# Fitting a nanobody to a Flavobacteriaceae HPt domain-containing protein

The starting design is a nanobody that rests its CDR3 loop against the helices of its target, an HPt domain-containing protein from Flavobacteriaceae.

Target sequence: MKMINIFNFSSVKKDERLKKADISKLKEDCLADKEYMNEIVALLNENIEEFYETTAISIKAKERFSISRAAHKVRNGLEMVKANSLLDYLDMIQKECQHLNTYDNISNLISGFKNEYIAVLNEIRKQINELDA

Starting nanobody: QGQLVESGGGLVQPGGSLRLSCADAGSLFSLSLLAWYRQAPGKERELVARINTAVVTYYADFVKGRFTISRDNAKSTLYLQMNSLKPEDTAMYYCARAVIISPLVKAYWGQGTRVTVSA

Co-folded model of the target and the binder:
Amino acid sequence: MKMINIFNFSSVKKDERLKKADISKLKEDCLADKEYMNEIVALLNENIEEFYETTAISIKAKERFSISRAAHKVRNGLEMVKANSLLDYLDMIQKECQHLNTYDNISNLISGFKNEYIAVLNEIRKQINELDA
Amino acid sequence: QGQLVESGGGLVQPGGSLRLSCADAGSLFSLSLLAWYRQAPGKERELVARINTAVVTYYADFVKGRFTISRDNAKSTLYLQMNSLKPEDTAMYYCARAVIISPLVKAYWGQGTRVTVSA
């Protein structure tokens, strides 16, 4: 009887980051109040818009420390909603600031962050909308 | 100290009543979202009732009609009037308040007061 050599390329189920955000901590801290949660999300969005503005100015001025600081400042809000993909982008931006080759890499990372943020924000709003009254 | 201290728990017969109180020594009580939660042994903590700064209330489905949440901002005290108590209401009852620390929110919890409803 001939033994079969097999290579099992079956992928393991995708990890726990299948959702782009998780509002469970936000819900607990807001005492399950949807209007309160939406207020916090609006404040988070204002901070993300400030991050975009600060990094654009800092890239033009070639101020890498200001970029790294701006990335650090928005981290806690993104951790609150477990936005791991965005946190990964912040890690890459801050690492790029440490051993900077060109500001083009930072600009590309920020563009990727912007596109991902749209999807993350939609997921947060979807999860809040799905909560009871 | 800004700590939440619950009181008013105890042992009561089915059909009885209790009034829970939660005193807040903090200065932000009147600006805070407030709630009562409960946790029975071996179960997850669950929302009982919530009251916002405009005195708009929300009640979990299991307690509608039996419990009344209220707040007294002058005394920095949150209340839960619990009537027609059932054995399944047996739990630790926790007071909570939420305060915005822009762009974050922080919930503060009391130590709890025990309610036992037993024949």

Residues are numbered sequentially along each chain, without an antibody numbering scheme. The target's loop residue Leu31 sits among the binder's Leu33, Ala35, Tyr37, Arg50, Ala96, Ala98 and Trp109, and Arg50 also forms a salt bridge with target Asp33. In CDR3, Ile100, Pro103, Leu104 and Val105 cover a helical surface that includes target Tyr36, Ile40, Leu43 and Met80.

All structures and outcomes here are computed predictions, and real binding may differ. Each step makes substitutions in the template, meaning the best design so far.

## Step 1: L34F/R97L

Problem: Binder Leu34 in CDR1 and Arg97 in CDR3 only graze target Leu31. What does L34F/R97L do?

Solution: Computed binding goes down, and the variant cannot be placed reliably. Neither original residue contributes much contact, so one or both may instead support the binder's shape.

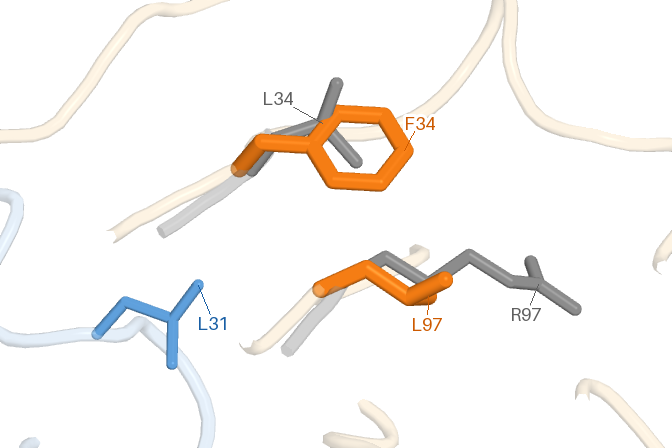
L34F/R97L near target Leu31, with old side chains in gray, new ones in orange and the target in blue. These views use one predicted model apiece and draw its polar contacts as dashes; the text counts only contacts that most of the models share.

## Step 2: A98Y/L104V

Problem: In CDR3, Ala98 touches target Leu31, while Leu104 rests on target Asn76 and Met80. How does A98Y/L104V fare?

Solution: Computed binding goes down sharply, with no dependable pose. Tyrosine may be too large for the space beside Leu31, though the shorter valine could also contribute.

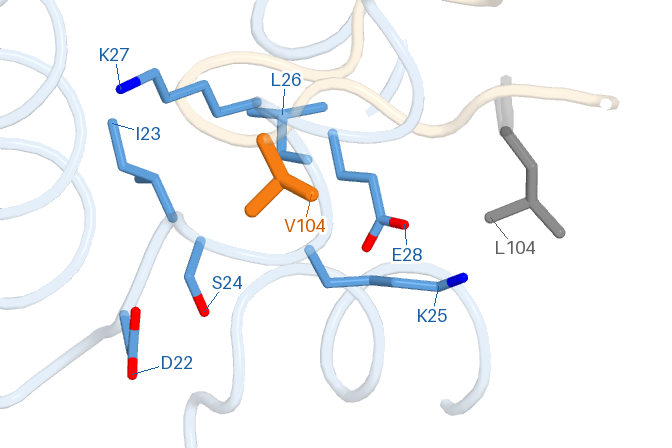
L104V overlaid on the template's pose, with target residues Asp22 through Glu28.

## Step 3: S102G/L104T

Problem: Binder Ser102 brushes target Leu43, and Leu104 contacts target Asn76 and Met80. What follows from S102G/L104T?

Solution: Computed binding holds about level, and the template stays. Gly102 still brushes Leu43, while Thr104 only skims target Ile40 and binder Val105 leaves target Tyr36. New contacts may compensate: binder Arg45 forms a salt bridge with target Glu28, and binder Tyr58 meets target Ala133.

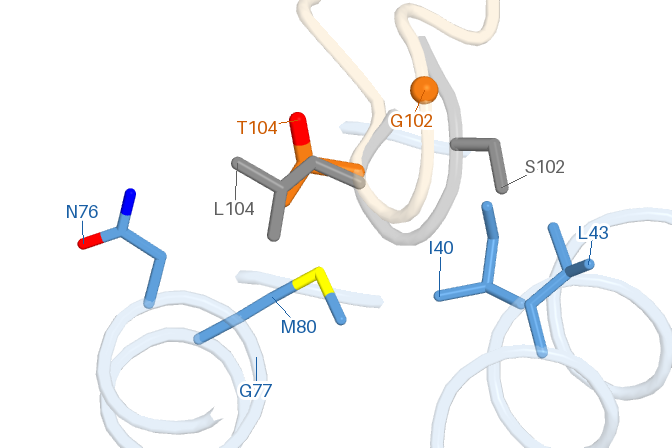
S102G/L104T with target Ile40, Leu43, Asn76 and Met80.

## Step 4: V105P

Problem: Val105 in CDR3 lies against target Asp29, Cys30, Tyr36 and Ile40. What happens with V105P?

Solution: Computed binding goes up, making this the template. Pro105 keeps those partners and adds target Met80. The backbone of binder Ala107 gains a hydrogen bond to Asp29 and binder Tyr58 reaches target Ala133, although binder Ile100 loses target Glu39 and Ile40. Proline restricts the backbone and may hold the loop in a shape that suits this surface.

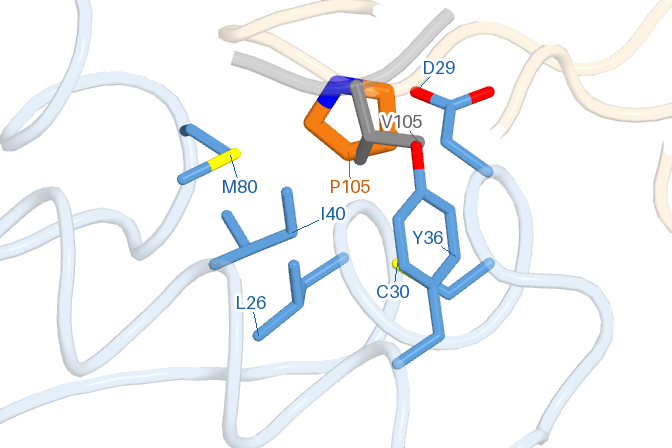
V105P among target Asp29, Cys30, Tyr36, Ile40 and Met80.

## Step 5: P105L/A107L

Problem: Binder Pro105 touches target Asp29, Cys30, Tyr36, Ile40 and Met80, and Ala107 bonds to Asp29 through its backbone. What does P105L/A107L change?

Solution: Computed binding goes far down, and no convincing complex emerges. Lost rigidity, crowding by either leucine, or both could be responsible.

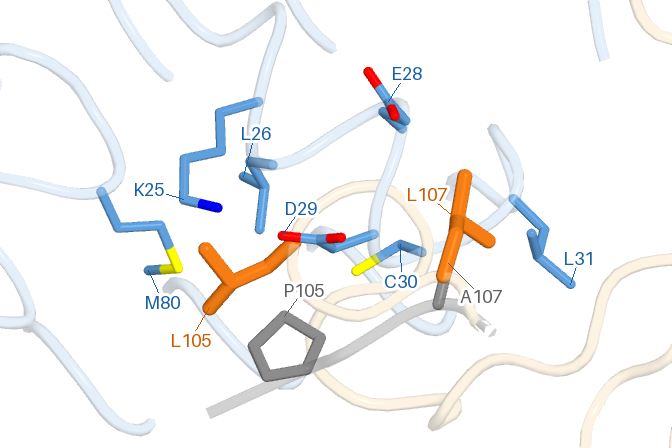
P105L/A107L overlaid on the template's pose, near target Asp29, Cys30 and Met80.

## Step 6: Y58N

Problem: Tyr58 in CDR2 leans on Ala133, the target chain's last residue. How does Y58N compare?

Solution: Computed binding goes down. Asn58 hardly reaches Ala133, and a new salt bridge from binder Arg45 to target Glu28 does not make up the difference. The small amide probably lacks the ring's packing surface.

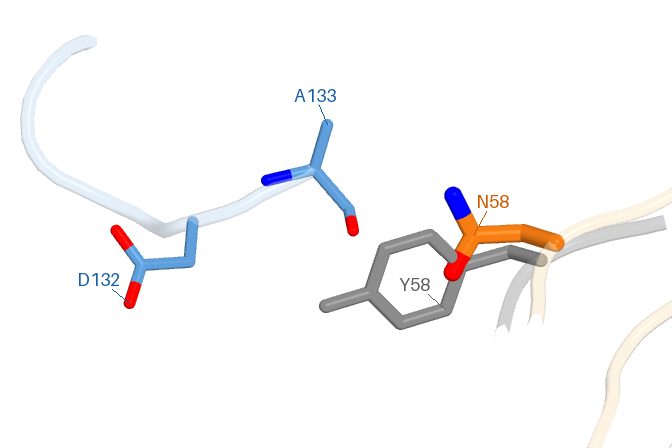
Y58N beside target Asp132 and Ala133.

## Step 7: Y58L

Problem: Y58L replaces the same binder tyrosine, next to target Ala133, with an aliphatic side chain. What is the result?

Solution: Computed binding goes down steeply, leaving the pose uncertain. Together with Y58N, this suggests that tyrosine's shape matters, though one small contact hardly explains so large a loss.

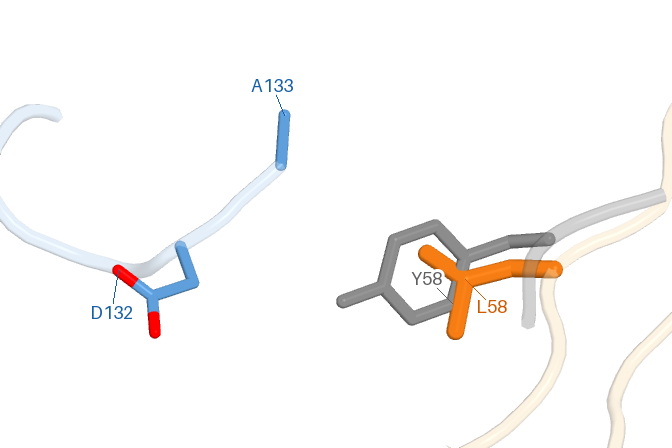
Y58L beside target Asp132 and Ala133.

## Step 8: R50K

Problem: Arg50 in CDR2 hydrogen-bonds to the backbone of target Leu31 and Ala32 and forms a salt bridge with Asp33. Where does R50K lead?

Solution: Computed binding is essentially unchanged, and the template keeps arginine. Lys50 retains only the Ala32 bond, and binder Leu33, Ala35 and Tyr37 come away from Leu31. Gains may offset this: the backbone of binder Ser102 bonds to target Tyr36, and binder Trp109 meets target Glu28.

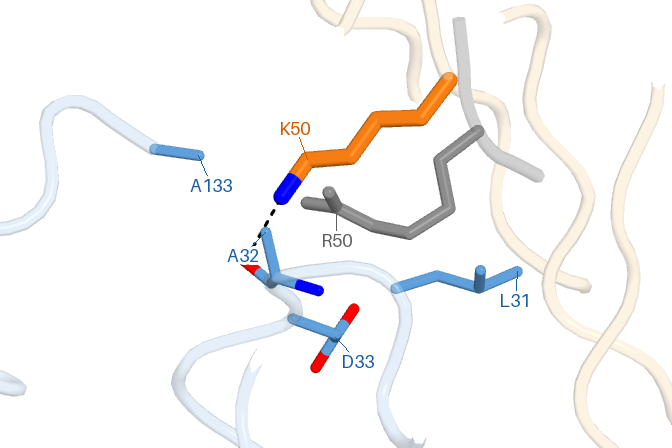
R50K with target Leu31, Ala32 and Asp33.

## Step 9: A35F/I100V

Problem: Ala35 in CDR1 touches target Leu31. Ile100 in CDR3 meets target Tyr36 through packing and a backbone hydrogen bond. What does A35F/I100V do?

Solution: It sends computed binding far down, with no trustworthy placement. Phenylalanine plausibly takes space that Leu31 needs, but its effect cannot be separated from that of shortening Ile100.

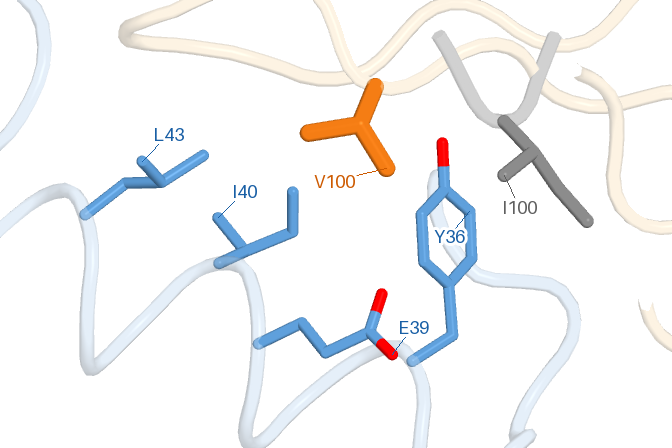
I100V with target Tyr36, Glu39, Ile40 and Leu43.

## Step 10: V56T/A98S

Problem: Val56 in CDR2 has no consistent target contact, and binder Ala98 touches target Leu31. How does V56T/A98S fare?

Solution: Computed binding goes up, and both substitutions enter the template. Ser98 keeps Leu31 and hydrogen-bonds to the backbone of target Asp29, while binder Ile100 regains target Ile40. Thr56 finds no lasting partner, so serine's hydroxyl is the likelier cause, although the pair leaves this unproven.

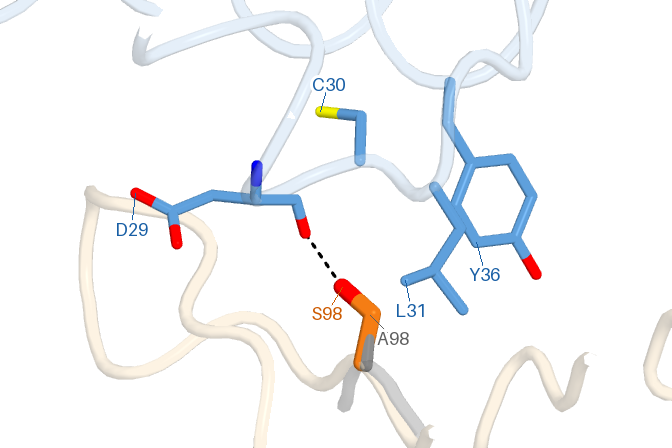
A98S with target Asp29, Cys30, Leu31 and Tyr36.

## Step 11: A107Q

Problem: Ala107 in CDR3 sits against target Asp29 and bonds to it through the backbone. What happens with A107Q?

Solution: Computed binding goes down by a wide margin, and the binder has no reliable position. Such a close backbone approach may leave too little room for glutamine.

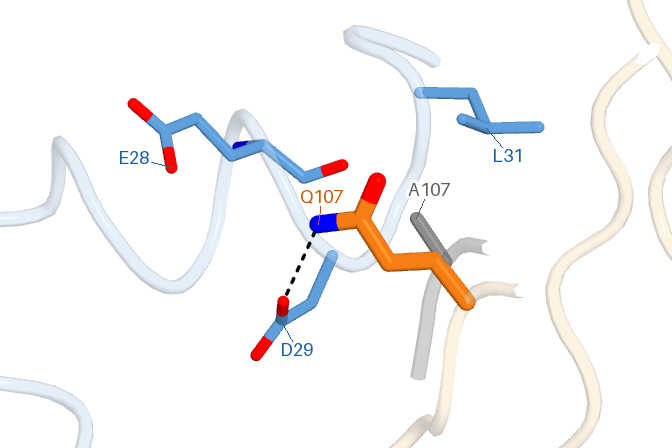
A107Q near target Glu28, Asp29 and Leu31.

## Step 12: K106I

Problem: Lys106 in CDR3 makes only glancing contact with target Asp29. What follows from K106I?

Solution: Computed binding goes up, and the template takes Ile106. It has no stable target contact itself, but binder Ser98 gains a hydrogen bond to target Tyr36, and binder Ile100 and Pro103 pick up target Glu39 and Leu43, respectively. The branched side chain may act indirectly by steadying the loop.

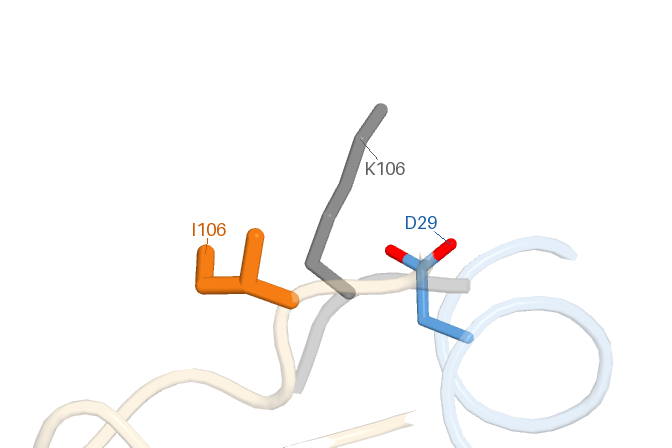
K106I near target Asp29.

## Step 13: P105V

Problem: Binder Pro105 now contacts target Asp29, Cys30, Ile40 and Met80. What does restoring valine with P105V do in this template?

Solution: Computed binding goes down heavily. Val105 touches target Tyr36 but misses Met80. Binder Leu104 also loses Met80, and Ser98 loses packing and a hydrogen bond with Tyr36. As in step 4, proline appears to organize its neighbours.

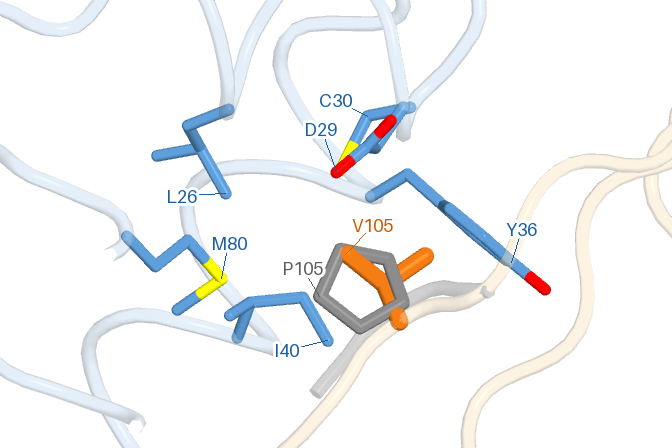
P105V among target Asp29, Cys30, Tyr36, Ile40 and Met80.

## Step 14: P103F/L104T

Problem: In CDR3, Pro103 rests on target Leu43 and Asn47, and Leu104 on target Asn76 and Met80. How does P103F/L104T compare?

Solution: Computed binding goes down. Phe103 spreads across target Ile40, Leu43, Leu44, Asn76, Gly77 and Met80, while Thr104 scarcely reaches Met80. Binder Ser98 loses contacts with target Tyr36, and Ile100 with target Glu39. The ring's broad packing may come at the expense of the loop's fit, though either substitution could be responsible.

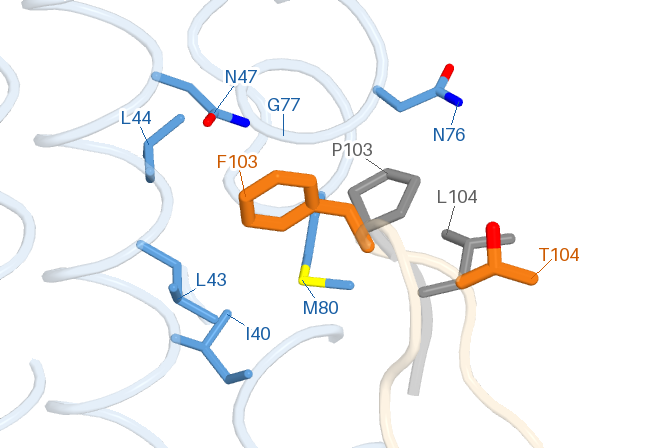
P103F/L104T, with the template overlaid on the new pose, near target Ile40, Leu43, Asn76 and Met80.

## Step 15: S98V

Problem: Binder Ser98 touches target Leu31 and hydrogen-bonds to target Tyr36 and the Asp29 backbone. What is the effect of S98V?

Solution: Computed binding goes far down. Val98 still lies against Leu31 and Tyr36, but the hydrogen bonds disappear, and binder Ile100 loses target Glu39 and Ile40. Nonpolar packing apparently cannot replace the small hydroxyl.

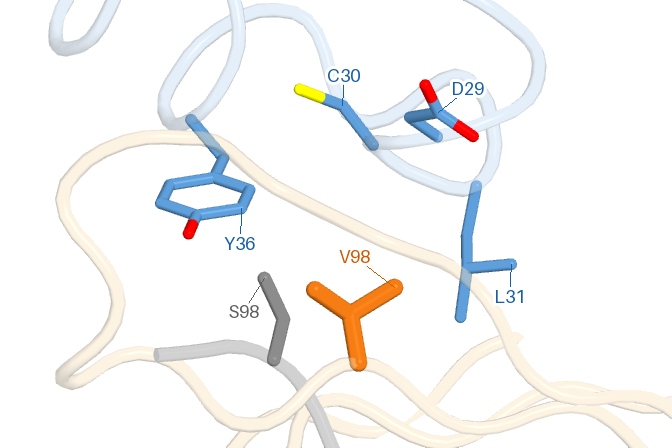
S98V with target Asp29, Leu31 and Tyr36.

## Step 16: L34Y/P105N

Problem: Binder Leu34 grazes target Leu31, while Pro105 meets target Asp29, Cys30, Ile40 and Met80. What does L34Y/P105N do?

Solution: The pair takes computed binding sharply down, without a credible pose. Flexible, polar asparagine probably suits this largely nonpolar patch poorly. Tyr34 may also contribute, since an aromatic residue there accompanies the loss in step 1.

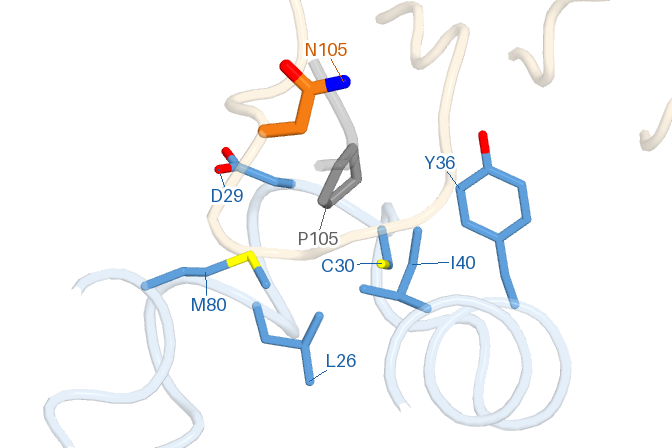
P105N overlaid on the template's pose, among target Asp29, Cys30, Ile40 and Met80.

## Step 17: I100Q

Problem: Binder Ile100 lies along a target helix, touching Tyr36, Glu39, Ile40 and Leu43. How does I100Q fare?

Solution: Computed binding goes down a long way. Gln100 keeps only Tyr36, and binder Ser98 loses its hold on that tyrosine. A polar amide seems a poor match for this mostly hydrophobic helix face.

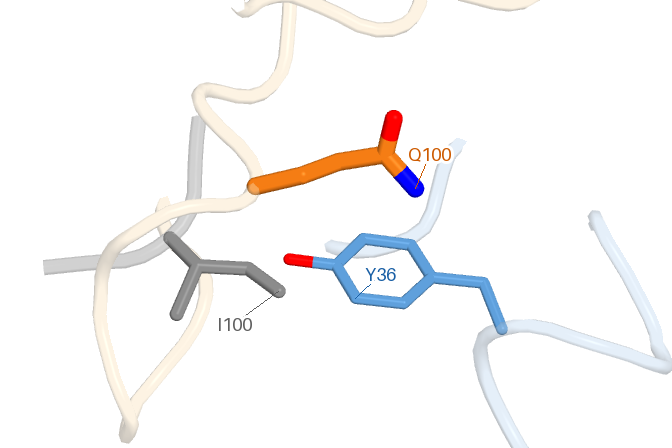
I100Q beside target Tyr36, with the template overlaid on the new pose.

## Step 18: S98A/L104I

Problem: Binder Ser98 bonds to target Asp29 and Tyr36, and Leu104 touches target Asn76 and Met80. What comes of S98A/L104I?

Solution: Computed binding goes down steeply. Ala98 retains only target Leu31, Ile104 retains only Met80, and binder Ile100 loses target Glu39. Removing the hydroxyl is a likely cause, in line with step 15, but the altered branching at 104 may add to it.

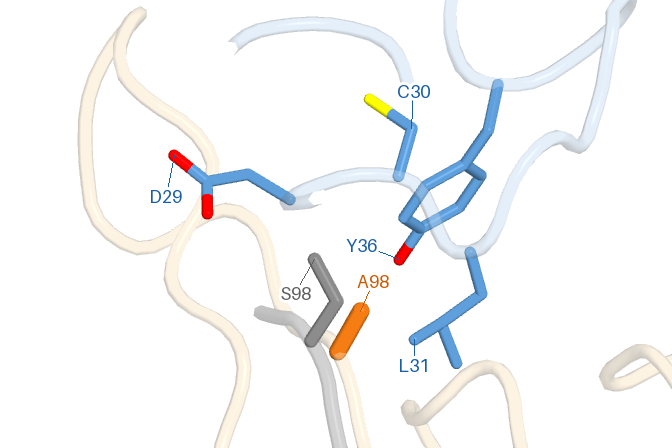
S98A with target Asp29, Leu31 and Tyr36.

## What this target wants from a binder

The best design is the template from step 12, carrying V56T/A98S/V105P/K106I. Its computed binding is far above that of the start, and its interface is predicted with moderate confidence.

Final nanobody: QGQLVESGGGLVQPGGSLRLSCADAGSLFSLSLLAWYRQAPGKERELVARINTAVTTYYADFVKGRFTISRDNAKSTLYLQMNSLKPEDTAMYYCARSVIISPLPIAYWGQGTRVTVSA

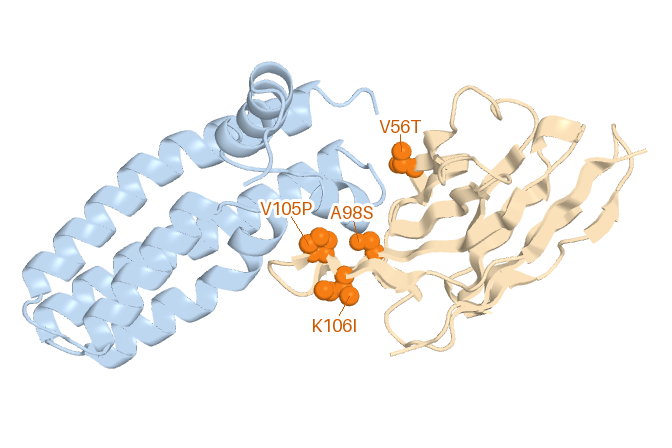
The final complex, with the target in pale blue, the binder in pale orange and side chains that differ from the start as orange spheres.

The predictions favor a snug pocket for target Leu31, lined by binder Leu33, Ala35, Tyr37, Ala96 and Trp109. Beside it, binder Arg50 pairs with target Asp33, although lysine does about as well through different contacts.

In CDR3, they favor a small hydroxyl at 98 to bond with target Asp29 and Tyr36, hydrophobic isoleucine at 100 along the helix, and proline at 105 against target Cys30, Ile40 and Met80. Binder Pro103 and Leu104 extend the packing, and isoleucine is preferred to lysine at 106, probably for loop shape.

The predictions argue against a polar side chain at binder position 100 and against replacing Ser98, Pro105 or Tyr58. Larger residues at 98 and 107 lower computed binding, and aromatic residues at 34 and 35 are suspect, though tested only in pairs. Extra packing at one position is best judged by what happens to the rest of the loop.